# Mutating a helical minibinder against a Chthoniobacter YlbF family regulator

Target sequence: METKTKESPITQRTLDLCQAIVDQSDFQALKQKIDDFMNNELLKFDYQQLNGLGDLLRMKQGQGLELKPEEIAQFETLREKFMNDPVAQGFLDAQDQLAQLHETVSRFLNKTFELGRRPEYEDVHDGSCGNCNCH

Starting binder: QPFLFNFFGREPPSPSELLERMFENMMQMFENMMRFFAKIERRVDEDGKPSEEDVEEFMRMFMNFMQFLPLMIELFAELRRRRQ

Predicted complex (target, then binder):
């Protein structure tokens, strides 16, 4: 069988971006923090419970229902416990850093669609003078 | 100038989307609890007894799930009544 034809140029460049993300030294540390959390059934259970209680309280507020003191206390107790756990802290920190990376990539893509051309670094940062173009 | 490629007119979750997410979280809580129980079962098969620490953690998970489930049921019942 002959060599396979490469995928579209957009797909290939996207795979190159994915490779660059994975190759960052700090990415592997973030991945490990997420994996440590995902391998912990107790913490995953607590996180899902916390999210579920939060959603319950949000739904009740949005519907004009009274929030029971025991519901609030249960949420606050679990939130404090979860937020003080080092593995949970590492997970939330990693989530935040990956979200920031995603946001950055998304800004370049959105600017490309807006401008109809390849953006310059300055186009994404609105030309802030504090950025000191270093040219 | 307005952006031509603003793809997100997404509003906050609708009440039905929020309910669906809440039920999904509940099912994931149950699944994780059962995975932890399976871990206990494997230790009993291998060692002849569970660890005391694992039993305590399972009982905590079980109690928390059993406290959460009625809250969900009460909310759903109240939302049904308000549709009357």
């Amino acid at each position: 069988m002959e060599t396979k034809t490469k995928e579209s140029p957009i797909t290939q460049r996207t795979l190159d971006l994915c490779q660059a993300i994975v190759d960052q030294s700090d990415f592997q540390a973030l991945k490990q923090k997420i994996d440590d959390f995902m391998n912990n059934e107790l913490l995953k259970f607590d996180y899902q419970q916390l999210n579920g209680l939060g959603d319950l309280l949000r739904m009740k507020q949005g519907q004009g229902l009274e929030l029971k003191p025991e519901e609030i206390a249960q949420f606050e107790t679990l939130r404090e416990k979860f937020m003080n756990d080092p593995v949970a802290q590492g997970f939330l920190d990693a989530q935040d850093q990956l979200a920031q990376l995603h946001e950055t990539v998304s800004r370049f893509l959105n600017k490309t669609f807006e401008l109809g051309r390849r953006p310059e670094y300055e186009d994404v940062h609105d030309g802030s003078c504090g950025n000191c173009n270093c040219h | 100038q307005p952006f031509l490629f603003n793809f997100f007119g997404r509003e906050p979750p609708s009440p039905s989307e929020l309910l669906e997410r809440m039920f999904e979280n509940m099912m994931q809580m149950f699944e994780n609890m059962m995975r932890f129980f399976a871990k206990i079962e494997r230790r009993v098969d291998e060692d002849g007894k569970p660890s005391e620490e694992d039993v305590e953690e399972f009982m905590r998970m079980f109690m928390n799930f059993m406290q959460f489930l009625p809250l969900m049921i009460e909310l759903f019942a109240e939302l049904r009544r308000r549709r009357q």

The 84-residue binder laid two helices across a mostly helical site on the YlbF family regulator. At one end, binder Met29, Met33, Met61 and Phe65 surrounded target Phe45. Farther along, Leu18, Leu19 and Leu75 met target Met59, with polar and charged side chains around the edges.

All structures and binding outcomes here were computed, not measured. Each mutant was built on the best design so far, the incumbent, and compared with it. Residues belong to the binder unless labelled as the target's.

## Gln67Asn/Leu71Gln

In this mutant, predicted recognition of the target was intact. On helix 2, Leu71 had only grazed the target, whereas the glutamine amide hydrogen-bonded to target Gln74. The shorter Asn67 lost a faint contact with that same residue. The exchange brought no clear gain, and the starting design remained the incumbent.

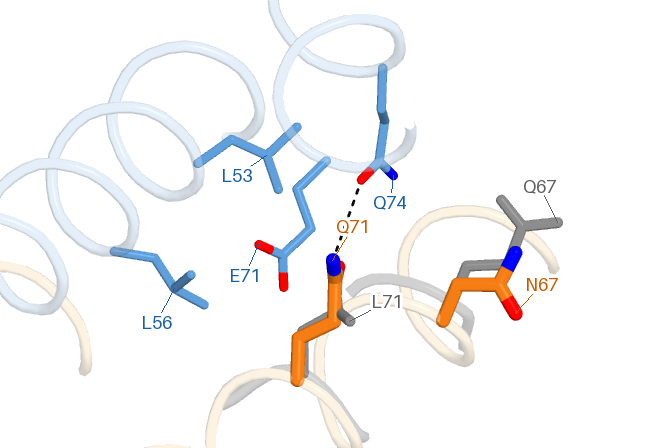
Leu71Gln and Gln67Asn near target Leu53, Leu56, Glu71 and Gln74, with old side chains gray, new ones orange and target residues blue. The close-ups each come from a single predicted structure, whose polar contacts are dashed; the text goes by what most predictions agree on, which may be fewer bonds.

## Arg21Phe/Gln28Thr/Met29Val/Phe68Tyr

Following these mutations, the binder was expected to bind far less tightly, and no reliable pose emerged. Arg21 had paired with target Asp55, Gln28 with target Gln48, and Met29 had covered target Phe45. Threonine and valine are β-branched and less suited to helices, which may have hurt helix 1. The effect of Tyr68, where phenylalanine had met target Gly52 and Leu53, could not be separated.

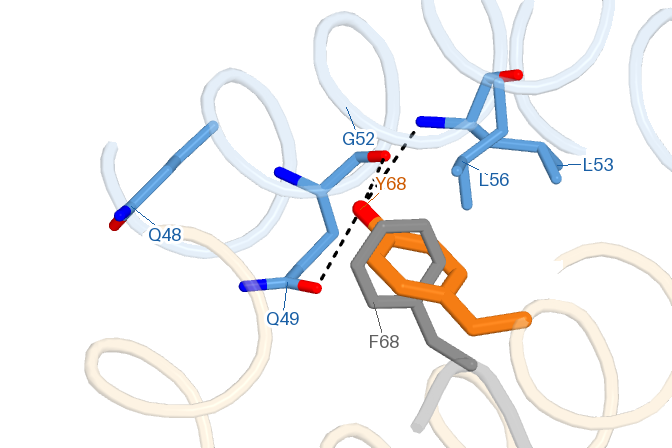
Phe68Tyr beside target Gln49, Gly52, Leu53 and Leu56.

## Phe5Ala/Arg21Ala/Arg35Glu/Arg60Gln

Predicted binding after these mutations was about the same, so the incumbent stayed. Salt bridges from Arg21 to target Asp55 and from Arg60 to target Asp46 disappeared, while Gln60 rested against target Leu42. The three arginines had each sat near a positive target residue, so relief of repulsion may have offset the losses. Loop position 5 made no lasting contact either way.

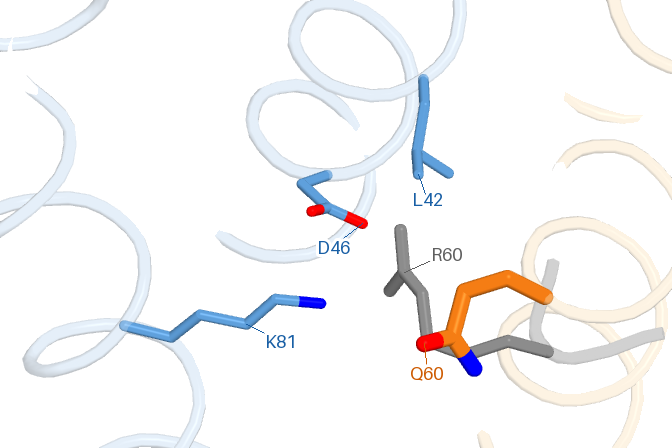
Arg60Gln with target Leu42, Asp46 and Lys81.

## Glu57Ala/Phe65Glu/Leu71Ala/Leu75Asp

This mutant was predicted to hold the target much more loosely than the incumbent, with no dependable pose. Phe65 and Leu75 had covered target Phe45 and Met59. Burying carboxylates against such nonpolar groups is costly and was a likely cause, though the alanines also trimmed helix 2.

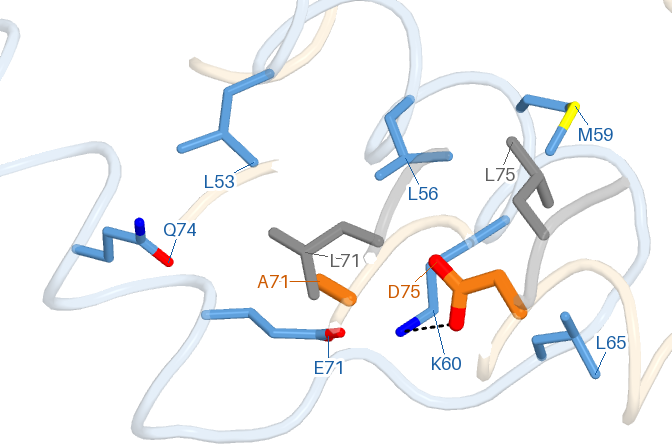
Leu75Asp and Leu71Ala near target Leu56, Met59, Lys60 and Gln74.

## Met22Gly/Asn64Pro/Leu71Ile/Leu79Tyr

Modelled recognition was far poorer here, and the complex could not be placed with confidence. Glycine removed the side chain that had lain against target Asp55 and Leu56. Proline, which cannot donate a backbone hydrogen bond, entered helix 2 where Asn64 had met target Phe45. Either could have overwhelmed any effect at positions 71 and 79.

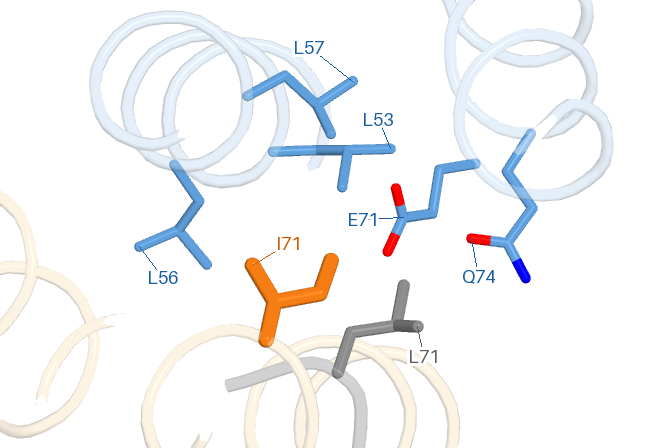
Leu71Ile near target Leu53, Leu56, Glu71 and Gln74.

## Leu19Ile/Met22Asp/Phe36Ile/Phe68Leu

With these mutations, the binder was expected to bind much less tightly and had no trustworthy pose. Aspartate put a negative charge where Met22 had touched target Asp55, a plausible clash. Rings were also removed from beside target Leu42 (Phe36) and Leu53 (Phe68), and Ile19 reshaped a side chain facing target Met59.

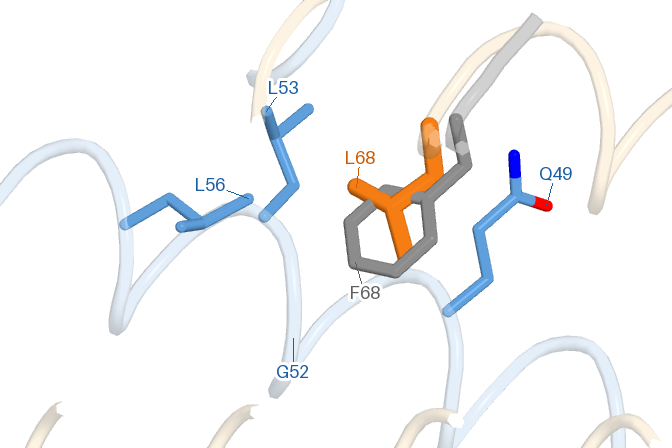
Phe68Leu with target Gln49, Gly52, Leu53 and Leu56.

## Leu19Glu/Glu57Arg/Asn64Phe/Arg82Phe

Computed binding was far weaker, again without a credible pose. Glu19 brought charge to a nonpolar contact with target Met59, and Arg57 reversed the charge beside target Leu42. Phe64 may have crowded target Phe45 and Gln49, while Phe82 could not reproduce arginine's hydrogen bond to the backbone of target Gln63. No single cause was isolated.

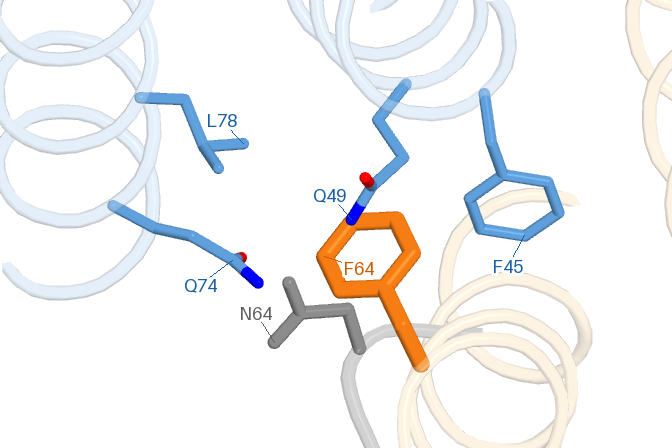
Asn64Phe among target Phe45, Gln49, Gln74 and Leu78.

## Phe36Val/Met61Phe/Gln67Asp/Glu78Asp

After these mutations, the predicted grip was much looser than the incumbent's, and no convincing complex formed. Phe36 and Met61 had both contacted target Leu42. Shrinking one and making the other a rigid ring may have spoiled that fit. The two aspartates, poor helix formers, could also have weakened helix 2.

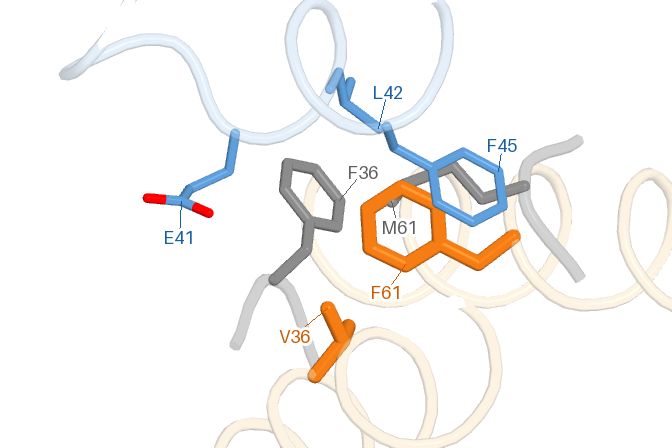
Met61Phe and Phe36Val against target Glu41, Leu42 and Phe45.

## Arg21Lys/Glu57Leu/Met61Ile/Phe65Ile

In this mutant, predicted recognition was far poorer, and the pose moved. Leu57 reached both target Leu42 and Phe45, but Ile61 lost target Leu42, and Ile65 no longer held target Phe45. Lys21 only brushed target Asp55. Side-chain shape apparently mattered around the target's ring, since these replacements were still hydrophobic.

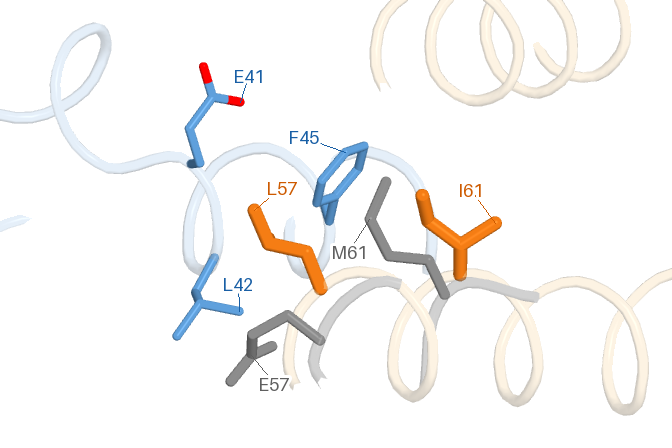
Met61Ile and Glu57Leu near target Glu41, Leu42 and Phe45, with the old binder overlaid on the new pose.

## Leu18Gln/Leu19Ala/Arg21Gln/Glu78Ala

Following these mutations, the binder was expected to bind less tightly. Leu18 had spanned target Asp55, Arg58 and Met59, but glutamine kept only the methionine, which Ala19 no longer reached. Gln21 gave up the salt bridge, and Ala78 scarcely met target Leu65. Thinner nonpolar cover over target Met59 was a reasonable explanation.

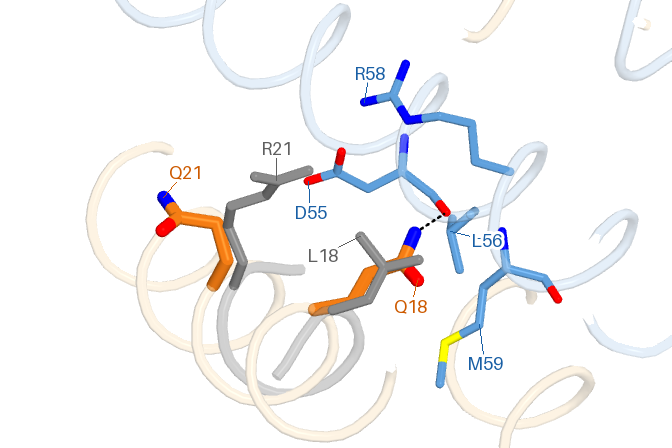
Leu18Gln and Arg21Gln beside target Asp55, Leu56, Arg58 and Met59.

## Arg21Lys/Arg60His/Phe68Gln/Leu71Ala

Predicted binding after this set was weaker. Lys21 preserved the bridge to target Asp55, but His60 lost the one to target Asp46, and Ala71 made little contact. Gln68 hydrogen-bonded to the backbone of target Gln49 while giving up target Leu53. That bond may have been poor payment for a ring lying across target Gly52, where the lack of a side chain leaves a flat surface.

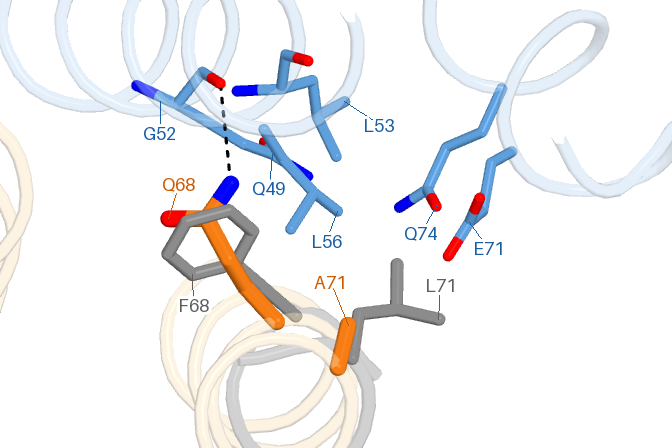
Phe68Gln and Leu71Ala near target Gln49, Gly52, Leu53 and Leu56.

## Phe7Leu/Leu18Met/Met29Ile/Gln67Glu

This mutant was modelled as holding on far more loosely than the incumbent. Yet Met18, Ile29 and Glu67 kept their predecessors' partners, and loop residue Leu7 gained target Phe75. Elsewhere, Asn32, Phe36 and Asn64 lost contacts around the target Phe45 patch. Ile29 may have disturbed its neighbours, but the contacts did not explain so large a drop.

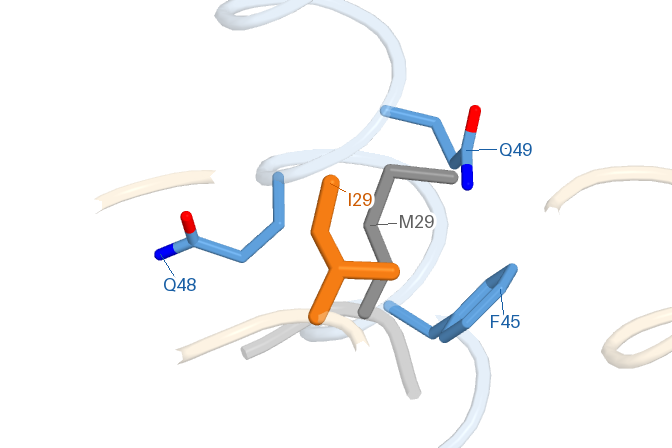
Met29Ile against target Phe45, Gln48 and Gln49.

## Phe3Tyr/Arg21Glu/Glu78Arg/Leu79Val

Computed recognition was poorer in this mutant. Glu21 faced target Asp55 with a like charge, and the shorter Val79 largely withdrew from target Gln63. Arg78 still lay on target Leu65, but nearby Glu74 lost its salt bridge to target Lys68. Loop position 3 stayed unengaged. The cost may have been spread over several edge contacts.

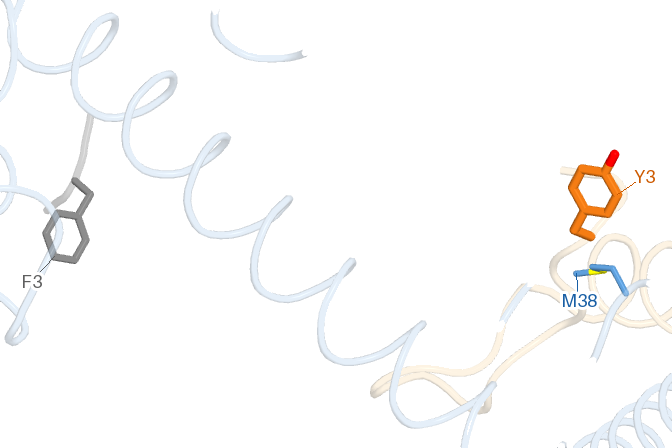
Phe3Tyr and target Met38, with the old binder overlaid on the new pose.

## Leu71Gln/Arg82Leu

Following this pair, the binder was expected to bind more tightly, and it became the incumbent. Gln71 again hydrogen-bonded to target Gln74. Leu82 gave up arginine's bond to the target Gln63 backbone but kept target Leu65, a natural partner for leucine, and Leu75 picked up target Lys60. Because Leu71Gln had been neutral alongside Gln67Asn, Leu82 may have contributed, though neither was tested alone.

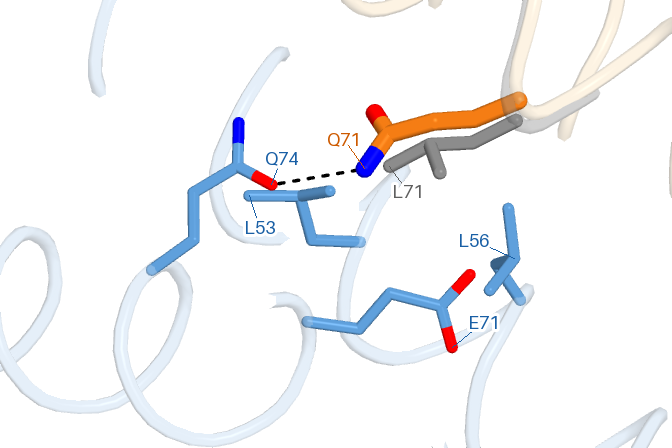
Leu71Gln with target Leu53, Leu56, Glu71 and Gln74.

## Pro2Phe/Asn32Ile/Phe68Tyr/Glu78Gln

Predicted binding was stronger, and all these mutations were carried forward. Ile32 traded a hydrogen bond to target Gln48 for packing that spanned target Glu41, Lys44 and Phe45, plausibly suiting the ring and the aliphatic stems of its charged neighbours. Arg35 gained a salt bridge to target Glu41. Tyr68 and Gln78 kept the existing contacts, and Phe2 made no steady ones. Tyrosine at 68 was therefore tolerable, despite appearing in an earlier mutant with no reliable pose.

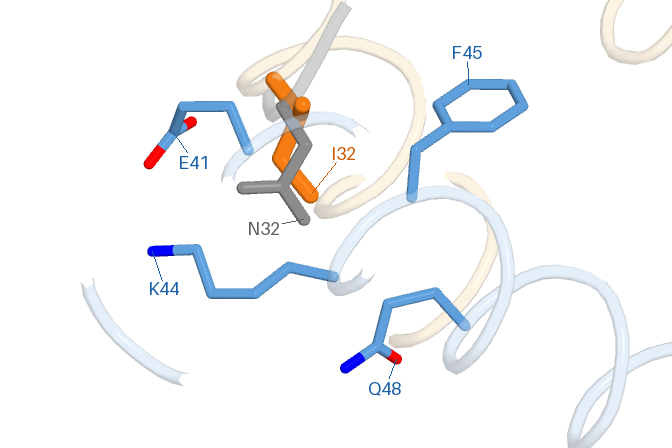
Asn32Ile among target Glu41, Lys44, Phe45 and Gln48.

## Asn25Ser/Gln28Gly/Arg60Tyr/Pro70Ser

This mutant was predicted to hold on more tightly than the incumbent and replaced it. Arg60 had bridged to target Asp46 while sitting close to the positive target Lys81. Tyrosine hydrogen-bonded to both and laid its ring against target Leu42 and Phase45's side of the site, contacting target Phe45 itself. That made it an appealing explanation, but the pose also shifted, and Leu4 reached target Gln95. Ser25 and Gly28 kept only faint contacts, while Ser70 faced no target residue but removed a proline from helix 2.

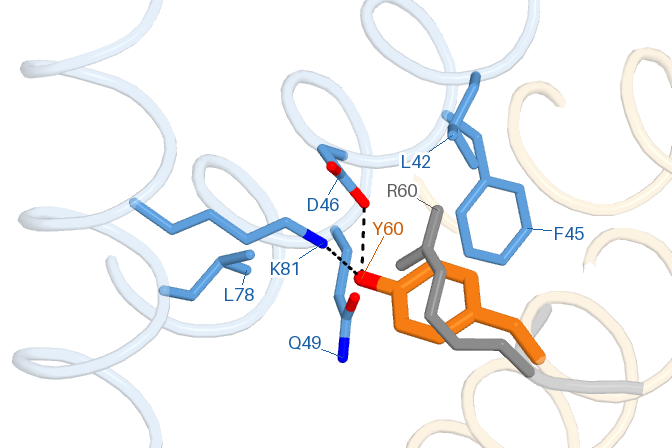
Arg60Tyr among target Leu42, Phe45, Asp46 and Lys81.

## Arg21Ile/Glu24Leu/Met29Ile/Leu79His

In this mutant, modelled recognition was far poorer. Ile21 lost the bridge to target Asp55, Leu24 found no partner, and His79 hardly reached target Gln63. The pose shifted, taking Leu18 off target Asp55 and Arg58. Ile29 again kept methionine's partners during a large decline, which made branching there suspect without proving it responsible.

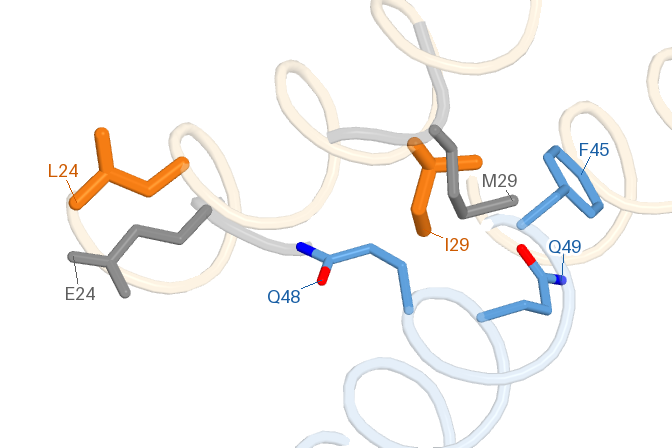
Met29Ile and Glu24Leu near target Phe45, Gln48 and Gln49.

## Phe7Thr/Gly28Tyr/Tyr60Gln/Gln78Leu

Following these mutations, the binder was expected to bind much less tightly. Gln60 kept none of tyrosine's contacts, and Thr7 left target Ala99. Tyr28 packed against target Gln48 and Leu78 added target Lys60, but the pose moved and Leu19 lost target Met59. Glutamine had earlier stood in acceptably for Arg60, so this result may reflect the loss of tyrosine's extra contribution, or crowding by Tyr28.

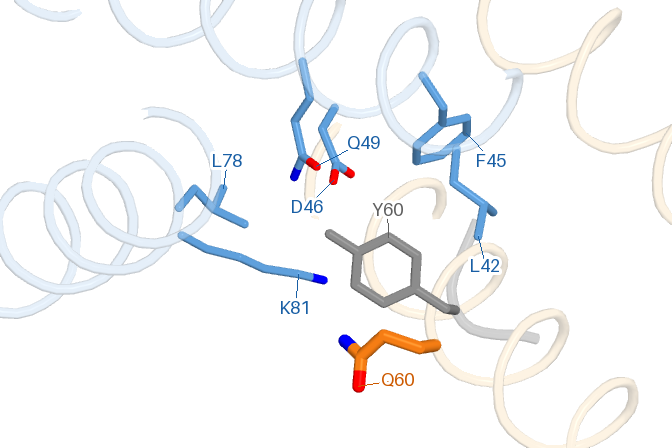
Tyr60Gln with target Leu42, Phe45, Asp46 and Lys81.

## Phe3Ser/Arg21Asp

Predicted binding after this pair was about the same, and the incumbent stayed. In the incumbent, loop residue Phe3 had packed against target Met38 and Phe91 and made a backbone hydrogen bond to target Gln95. Serine lost all of that, and Asp21 replaced the salt bridge to target Asp55 with a like charge. Neither interaction appeared essential, which also cautioned against blaming position 21 for earlier declines.

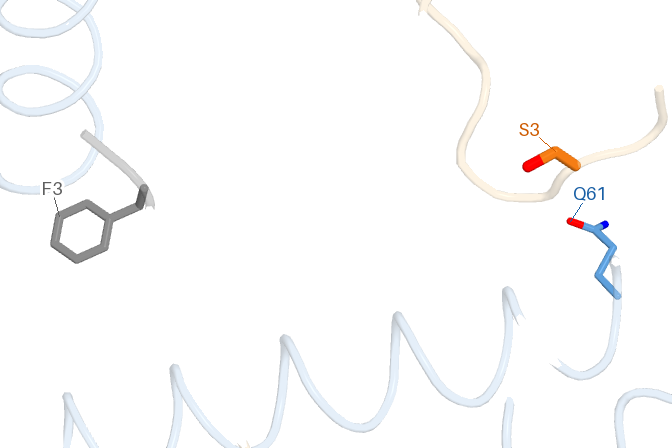
Phe3Ser and target Gln61, with the old binder overlaid on the new pose.

## The resulting design

The best design overall combined Leu71Gln/Arg82Leu, Pro2Phe/Asn32Ile/Phe68Tyr/Glu78Gln and Asn25Ser/Gln28Gly/Arg60Tyr/Pro70Ser. It had a confidently modelled interface and was predicted to bind far better than the start.

Final binder: QFFLFNFFGREPPSPSELLERMFESMMGMFEIMMRFFAKIERRVDEDGKPSEEDVEEFMYMFMNFMQYLSQMIELFAQLRRLRQ

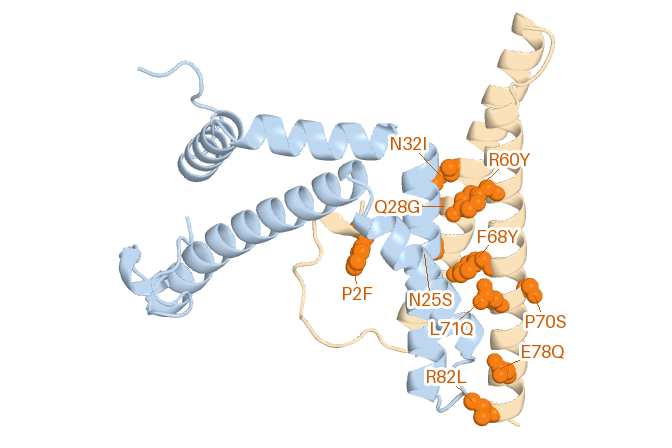
The final complex, with the target pale blue, the binder pale orange and side chains that differ from the start as orange spheres.

## What this target wants from a binder

The predictions favored close nonpolar cover of two patches, although mutations always came in groups and individual assignments remain inferences. Around target Leu42 and Phe45, they favored flexible methionines at 29 and 61, isoleucine at 32, and tyrosine at 60, which also hydrogen-bonded to target Asp46 and Lys81. Around target Leu56 and Met59, they favored Met22 and leucines at 18, 19 and 75.

Between the patches, the better designs kept a small amide at 64 and an aromatic ring at 68 over target Gly52. At the edge, they had glutamine at 71 for target Gln74 and leucine at 82 for target Leu65. The Arg21 salt bridge and the Phe3 loop contacts looked dispensable.

The predictions argued against charges in nonpolar contacts, β-branched replacements at 29, 61 or 65, removing the Met22 side chain, and proline at 64.